Designing a Nanobody Against Thermonuclease

Thermonuclease is a bacterial enzyme that cleaves nucleic acids.

Target sequence: MVKLYNYKAKVTKVIDGDTIDCDIDLGFNVHIFERFRLDGIDTPELTGADKEKGKEAKNIVTKELLNKEIAIETDKPLKTDKYGRWVATVYLDGVNYNETLLERGLAKKYGS

Starting nanobody: EVQLVESGGGLVQAGGSLRLSCVASGIDLSKYDVAWYRQPPGNERDWVATILPDIPVYADSVKGRFTVSRDNAKNTLYLQMNSLEPEDTATYYCWDRRRQIWGQGTLVTVSS

The predicted pose of the binder on its target:
Amino acid sequence: MVKLYNYKAKVTKVIDGDTIDCDIDLGFNVHIFERFRLDGIDTPELTGADKEKGKEAKNIVTKELLNKEIAIETDKPLKTDKYGRWVATVYLDGVNYNETLLERGLAKKYGS
Amino acid sequence: EVQLVESGGGLVQAGGSLRLSCVASGIDLSKYDVAWYRQPPGNERDWVATILPDIPVYADSVKGRFTVSRDNAKNTLYLQMNSLEPEDTATYYCWDRRRQIWGQGTLVTVSS
């Protein structure tokens, strides 16, 4: 059984509705900075026909997550996308934020 | 059945103000994200503002000039538009993302 890893992190930048940069607290005053894609979901693209809905999603995620403390849950071994970004589940105040985006219609399930 | 009805549009000179209303039936606006979009003549619909349960979010082009608010007792969403510019000329719609329902729109014309 793969054990999931949980990290406390602070969101430092929102790239789009499903991609964030984080300052990850590893303890002992050790921090790393990584970019995560929210696992299992897609928000509308910032270009093309859905760009305005993409802007809305990005701005909502920015308002809710930017400069906030979150928990990030990842697998071992970790998967990355083709750009080297980790794929993770985000928890805001104990609530699965990836699922919140789906429930609110800001995102669709990946591959839908 | 969910219905959204916009009102308050009209002709105003540049620098002026208007307040738009969106009256909802069939949903409780206090619990759902509802957005303002606008369609300039001959163009696609652009995102303007969204009110989260307690927090507004704005497109960059209107930030500082427009204010979105909600009156839960009247189940009504408002858009206060100040410092209007000719580029704000559009049909303004409210939108329920979860149900994919648009209102009929209210026309705002800003003359120079």

The target site comprises helical residues from Lys51 to Glu64, helical Glu103 and Arg104, and loop residues Ala49, Gly105 and Leu106. The nanobody meets it with its framework and its three binding loops, CDR1, CDR2 and CDR3. Numbering is sequential along each chain, without an antibody scheme.

All structures and binding changes here are computed predictions, not measurements. Each design mutates the parent sequence, meaning the best binder so far.

1. Problem: Binder Asp33 forms a salt bridge with target Arg104, Ile55 rests against target Lys63, and Tyr58 grazes target Asn59. After D33G, I55V and Y58F, is the binder predicted to attach better? Solution: No, less well. Val55 still meets Lys63, but Gly33 has no lasting contact, and CDR3 loses its hydrogen bonds to the target backbone. The missing salt bridge is a plausible cause, though no mutation is isolated.

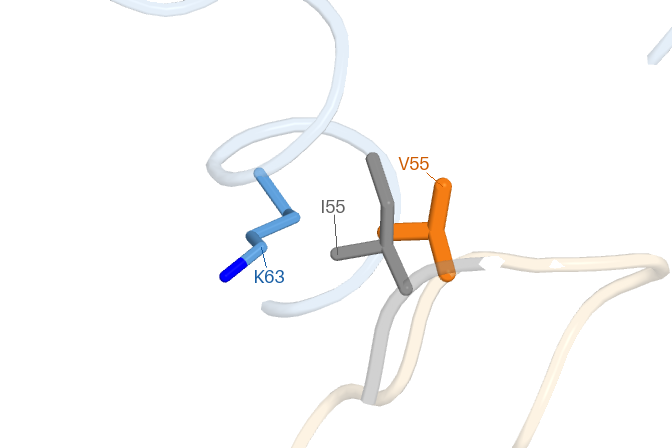
I55V beside target Lys63, with the old side chain gray, the new one orange and target residues blue. These views use one predicted model apiece and draw its polar contacts as dashes; the discussion ignores those that don't recur across predictions.

2. Problem: Binder Asp33 pairs with target Arg104, Thr50 hydrogen-bonds to target Glu56 and touches Ile60, and Trp95 lies against target Lys53. Is the D33M, T50L, W95F variant expected to bind less well than the parent sequence? Solution: Yes, far less well, and it cannot be placed reliably. Hydrophobic replacements at 33 and 50 may leave two target charges short of polar partners.

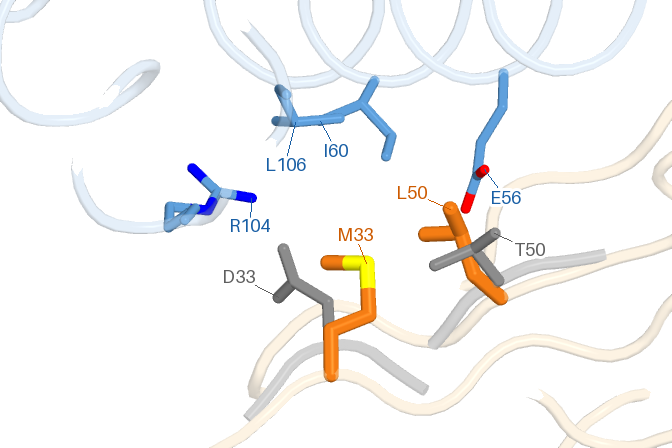
D33M and T50L overlaid on the parent's pose, with target Glu56, Ile60, Arg104 and Leu106.

3. Problem: Consider I55Y in CDR2, where isoleucine touches target Lys63. Does it raise, lower or preserve predicted binding? Solution: It raises it, and I55Y joins the parent sequence. Tyr55 keeps the Lys63 contact while packing against and hydrogen-bonding to target Glu64. A ring tipped with a hydroxyl likely suits these long, charged side chains well enough to outweigh some packing lost at binder Tyr37, Thr50 and Leu52.

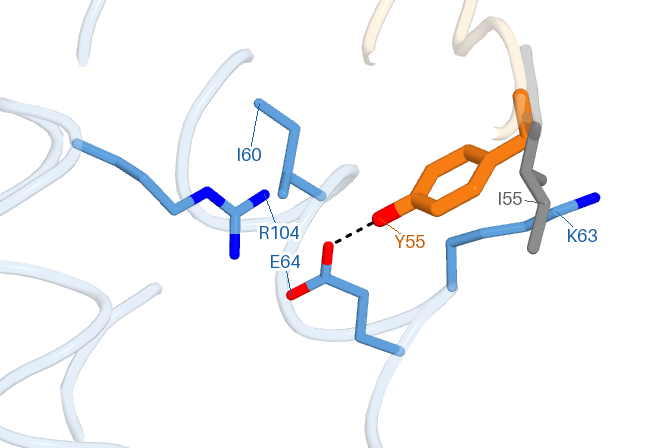
I55Y with target Ile60, Lys63, Glu64 and Arg104.

4. Problem: Binder Asp33 and Arg98 both contact target Arg104, Arg98 also bonds to the backbone of target Glu103, and Trp95 meets target Lys53. Might D33W, W95D and R98K make a weaker predicted binder? Solution: Yes, much weaker, with no dependable bound arrangement. Trading a salt bridge for bulk at 33 and removing the broad ring at 95 could each contribute.

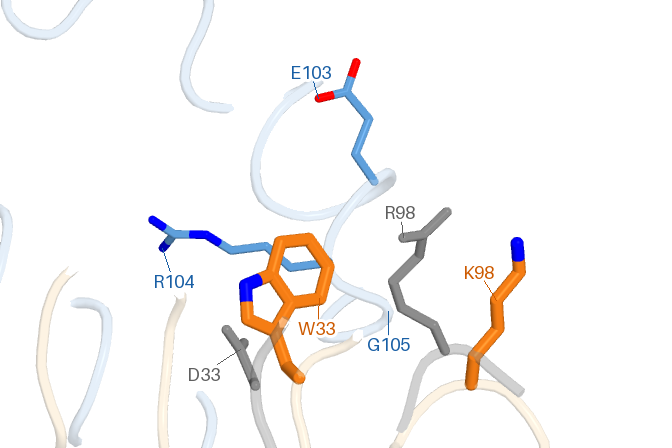
D33W and R98K with target Glu103, Arg104 and Gly105.

5. Problem: Binder Gln100, in CDR3, only brushes target Lys53. After Q100T, is the binder expected to attach better? Solution: No, it attaches less well in the model. The shorter Thr100 makes no persistent contact with the target. Since glutamine contributes so little visibly, the contacts do not explain the decline.

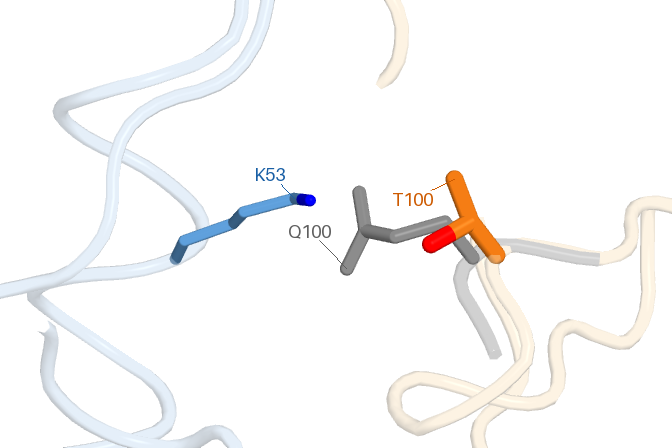
Q100T with target Lys53.

6. Problem: Binder Arg97, in CDR3, forms a salt bridge with target Glu56, bonds to the Arg104 backbone and touches Gly105 and Leu106. Is the R97K variant predicted to bind less well? Solution: Yes, less well. Lysine keeps the salt bridge and packing but drops the backbone hydrogen bond. With nothing gained in exchange, that loss probably matters, so conserving charge is not enough here.

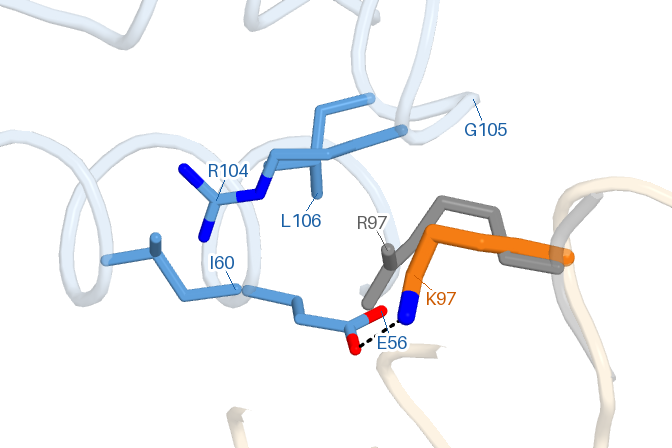
R97K with target Glu56, Arg104, Gly105 and Leu106.

7. Problem: Consider D33Y, Y55D and V57I. Binder Asp33 pairs with target Arg104, Tyr55 engages target Lys63 and Glu64, and Val57 touches target Asn59, Ile60 and Lys63. Does computed binding rise, fall or hold? Solution: It falls sharply. Tyr33 packs against target Ile60, Arg104 and Leu106 and bonds to Glu64, Asp55 pairs with Lys63, and Ile57 keeps valine's partners. These contacts apparently cannot repay the losses, which include the Arg104 salt bridge and binder Arg97's bond to the Arg104 backbone.

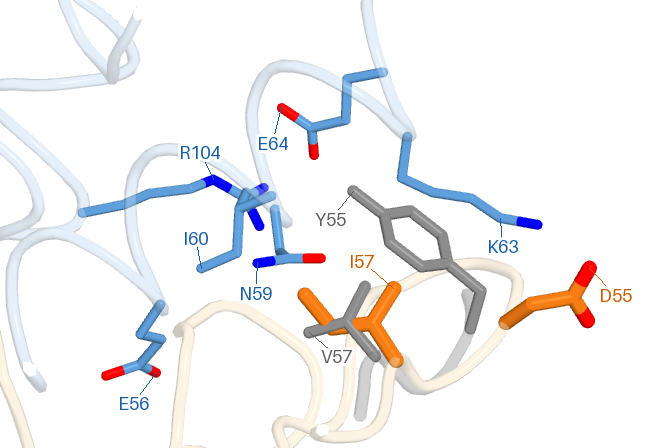
V57I and Y55D with target Asn59, Ile60, Lys63 and Glu64.

8. Problem: Binder Leu52 sits against target Ile60, Tyr55 against target Lys63 and Glu64, and Trp95 against target Lys53. Would L52P, Y55R and W95F weaken predicted binding? Solution: Yes, greatly, and the binder's position becomes uncertain. Proline may distort CDR2, and arginine brings positive charge near Lys63, but these effects cannot be separated from that of the smaller ring at 95.

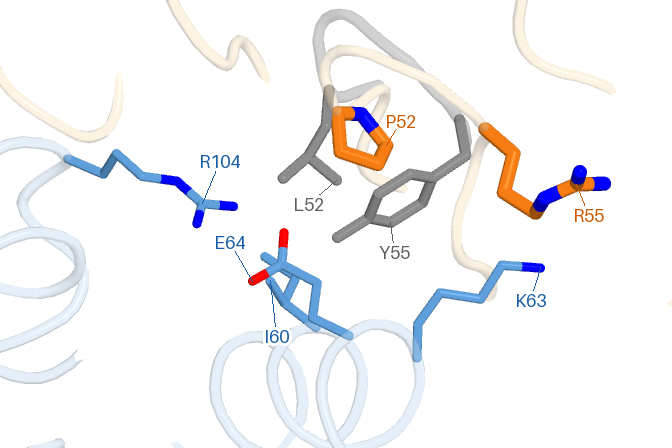
Y55R and L52P overlaid on the parent's pose, with target Ile60, Lys63, Glu64 and Arg104.

9. Problem: Binder Tyr55 bonds to target Glu64, Val57 covers target Asn59, Ile60 and Lys63, and Arg98 engages target Glu103 and Arg104. After Y55F, V57A and R98Y, does the modelled binder attach better? Solution: No, far less well, and no trustworthy complex emerges. Removing the hydroxyl at 55, shrinking 57 and putting a ring at 98 may loosen both CDR2 and CDR3.

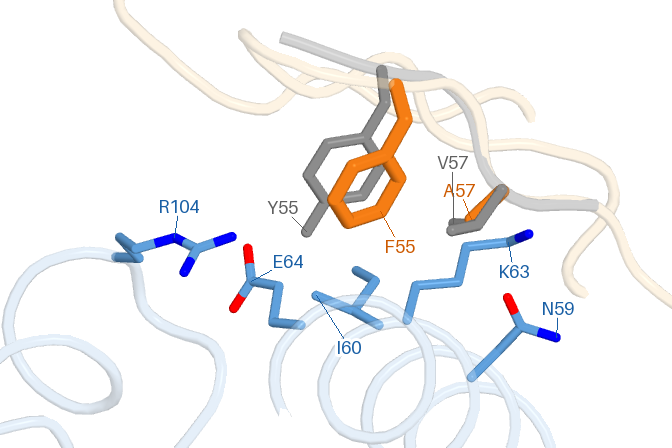
Y55F and V57A with target Asn59, Ile60, Lys63 and Glu64.

10. Problem: Binder Thr50 and Arg97 both engage target Glu56, while Arg97 and Arg98 bond to the target backbone at Arg104 and Glu103, respectively. Is the T50S, R97N, R98K variant expected to bind less well? Solution: No, it is predicted to bind better, and all three mutations join I55Y in the parent sequence. Ser50 and Asn97 both hydrogen-bond to Glu56. Lys98 keeps the Glu103 bond and links its own backbone to that of Arg104, while binder Gln100 gains a bond to the backbone of target Gly105. This network plausibly compensates for the salt bridge and backbone bond lost at 97, though no single mutation can take the credit.

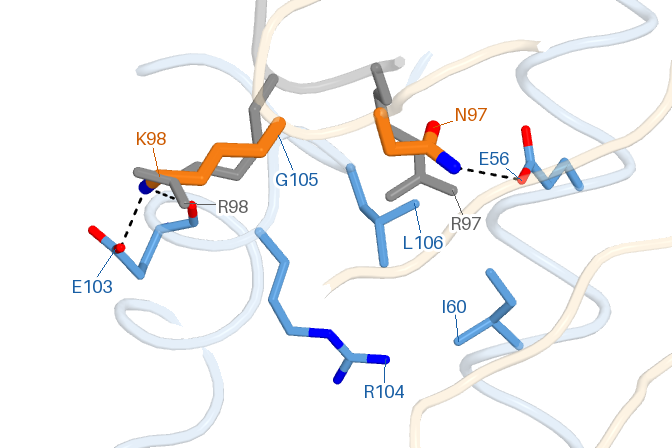
R97N and R98K with target Glu56, Glu103, Arg104, Gly105 and Leu106.

11. Problem: Consider A35V, L52Q and N97S. Binder Ala35 skims target Glu56, Leu52 contacts target Ile60 and Glu64, and Asn97 bonds to target Glu56 and touches Leu106. Is predicted binding raised, lowered or preserved? Solution: It is greatly lowered, leaving the contacts uncertain. Valine may crowd Glu56, polar glutamine may suit Ile60 poorly, and serine may lack asparagine's reach.

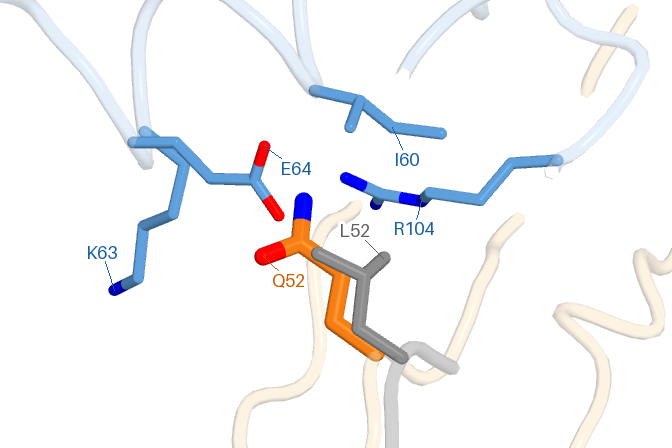
L52Q overlaid on the parent's pose, with target Ile60, Lys63, Glu64 and Arg104.

12. Problem: Binder Tyr55 meets target Lys63 and Glu64, Tyr58 grazes target Asn59, and Asn97 contacts target Glu56 and Leu106. Might Y55E, Y58F and N97R make a weaker predicted binder? Solution: Not weaker, just about equivalent, so the parent sequence stays. Glu55 forms a salt bridge with Lys63 and Arg97 with Glu56, while Phe58 remains peripheral. Binder Lys98 loses its bonds to target Glu103 and Arg104, so gains and losses may roughly cancel.

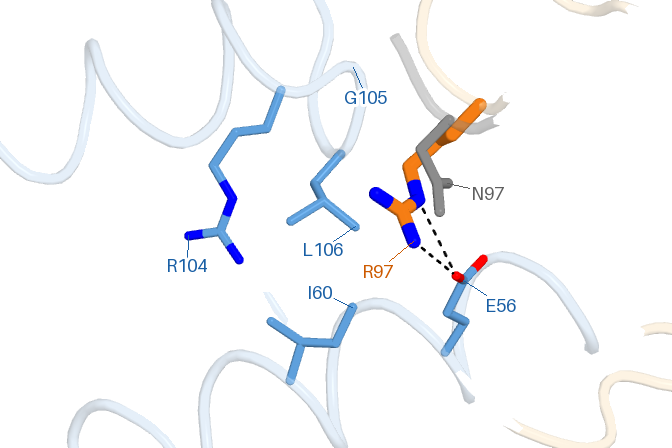
N97R with target Glu56, Arg104, Gly105 and Leu106.

13. Problem: Binder Tyr55 lies along target Lys63 and Glu64, hydrogen-bonding to the latter. After Y55L, is the binder predicted to attach better? Solution: No, far less well, with no convincing placement. Leucine offers these charged residues no polar group. That is at best a partial explanation, because the starting design docks with an equally nonpolar isoleucine here.

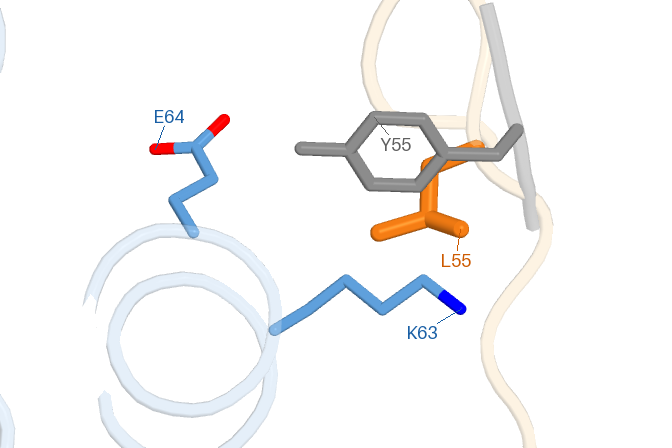
Y55L overlaid on the parent's pose, with target Lys63 and Glu64.

14. Problem: Binder Ser50 bonds to target Glu56, Tyr55 to target Glu64, and Lys98 to the target backbone at Glu103 and Arg104. Is the S50G, Y55R, K98I variant computed to bind less well? Solution: Yes, much less well, and its orientation is unresolved. Disturbing hydrogen bonds in separate parts of the site at once may leave too little to hold it in place.

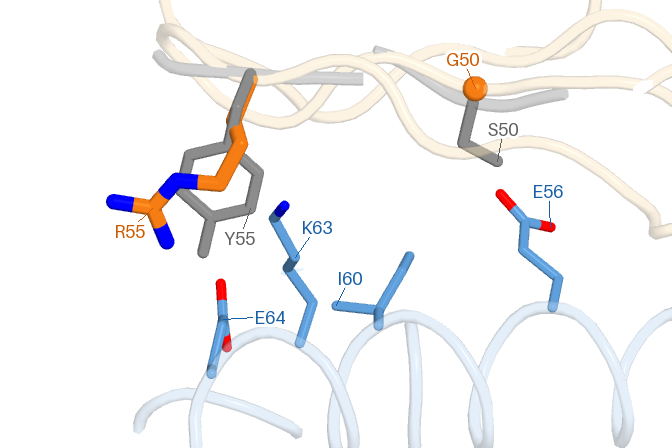
Y55R and S50G overlaid on the parent's pose, with target Glu56, Ile60, Lys63 and Glu64.

15. Problem: Consider D33Y alone, replacing the CDR1 aspartate that pairs with target Arg104. Does it raise, lower or preserve expected binding? Solution: It lowers it steeply, and the model finds no reliable fit. This time the loss belongs to position 33. A small acid likely complements the arginine, although lost charge and added bulk could both be responsible.

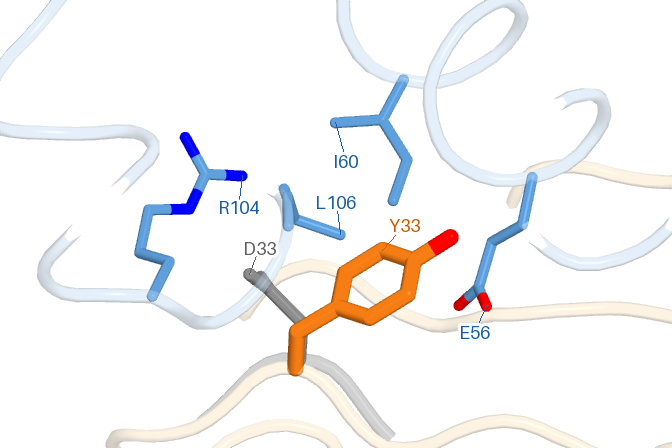
D33Y overlaid on the parent's pose, with target Glu56, Ile60, Arg104 and Leu106.

16. Problem: Binder Ala35 lies just within reach of target Glu56, Ser50 bonds to that glutamate, and Tyr55 bonds to target Glu64. Would A35L, S50Q and Y55F weaken predicted binding? Solution: Yes, severely, and no credible interface can be read. Larger side chains may overcrowd Glu56, while phenylalanine lacks the hydroxyl to bond with Glu64.

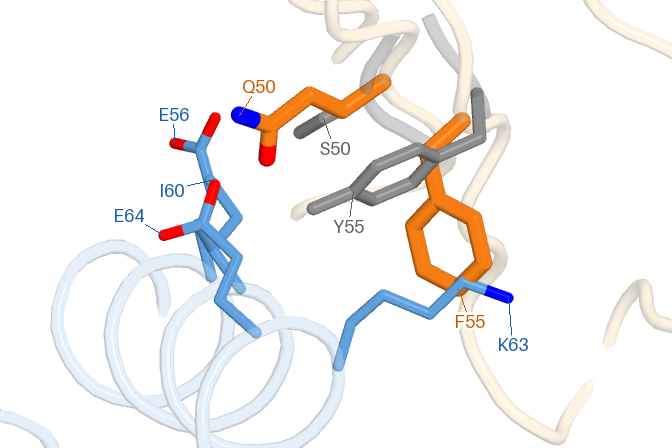
S50Q and Y55F overlaid on the parent's pose, with target Glu56, Ile60, Lys63 and Glu64.

17. Problem: Binder Ala35 brushes target Glu56, Tyr55 engages target Lys63 and Glu64, and Val57 also touches Lys63. After A35P, Y55D and V57T, is the binder expected to attach better? Solution: No, far less well, and where it sits is unclear. Proline may strain the binder's backbone, while the other mutations remove nonpolar surface beside Lys63.

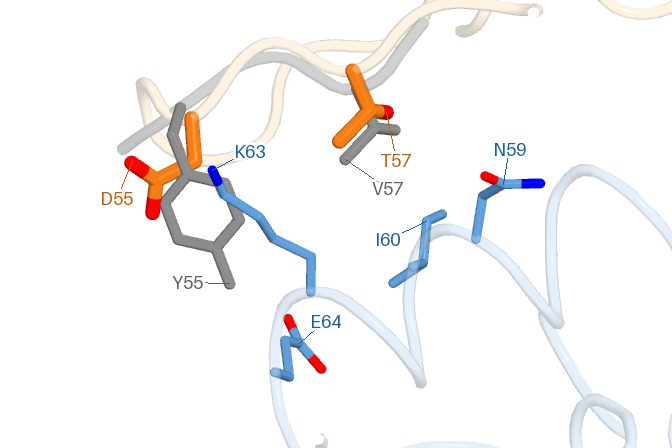
Y55D and V57T overlaid on the parent's pose, with target Asn59, Ile60, Lys63 and Glu64.

The best design overall is design 10, carrying T50S, I55Y, R97N and R98K. It is predicted to bind far better than the start, with moderate confidence in its interface.

Final sequence: EVQLVESGGGLVQAGGSLRLSCVASGIDLSKYDVAWYRQPPGNERDWVASILPDYPVYADSVKGRFTVSRDNAKNTLYLQMNSLEPEDTATYYCWDNKRQIWGQGTLVTVSS

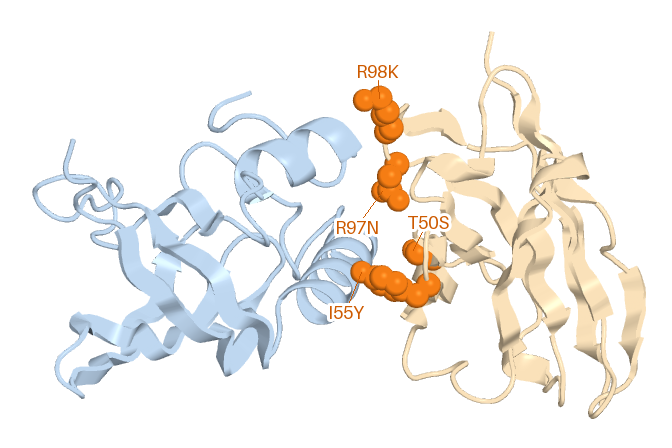
The final complex, with the target pale blue, the binder pale orange and side chains that differ from the start as orange spheres.

The predictions favor a binder that meets this charged site with well-placed polar groups. The clearest preferences, backed by single mutations, are aspartate at binder position 33, facing target Arg104, and tyrosine at 55, spanning target Lys63 and Glu64. Glutamate at 55 is tolerated in one combination. Binder Ser50, Asn97 and Lys98 are favored as a set: the first two offer compact hydrogen-bonding side chains to target Glu56, while Lys98 and the unchanged Gln100 engage the target backbone from Glu103 to Gly105.

Around these, the modelled interface uses aromatic binder residues Tyr37, Trp47, Trp95 and Trp102 along the helix from target Glu52 to Asn59, and aliphatic Leu52 and Val57 against target Ile60, Lys63 and Glu64, though none is tested alone. The predictions argue against giving up the acid at 33, against leucine at 55 and, in the parent sequence where they are tried, against lysine at 97 and threonine at 100. On the less direct evidence of combined mutations, they also discourage added bulk at 35 or 50, proline at 35 or 52, and replacing Trp95.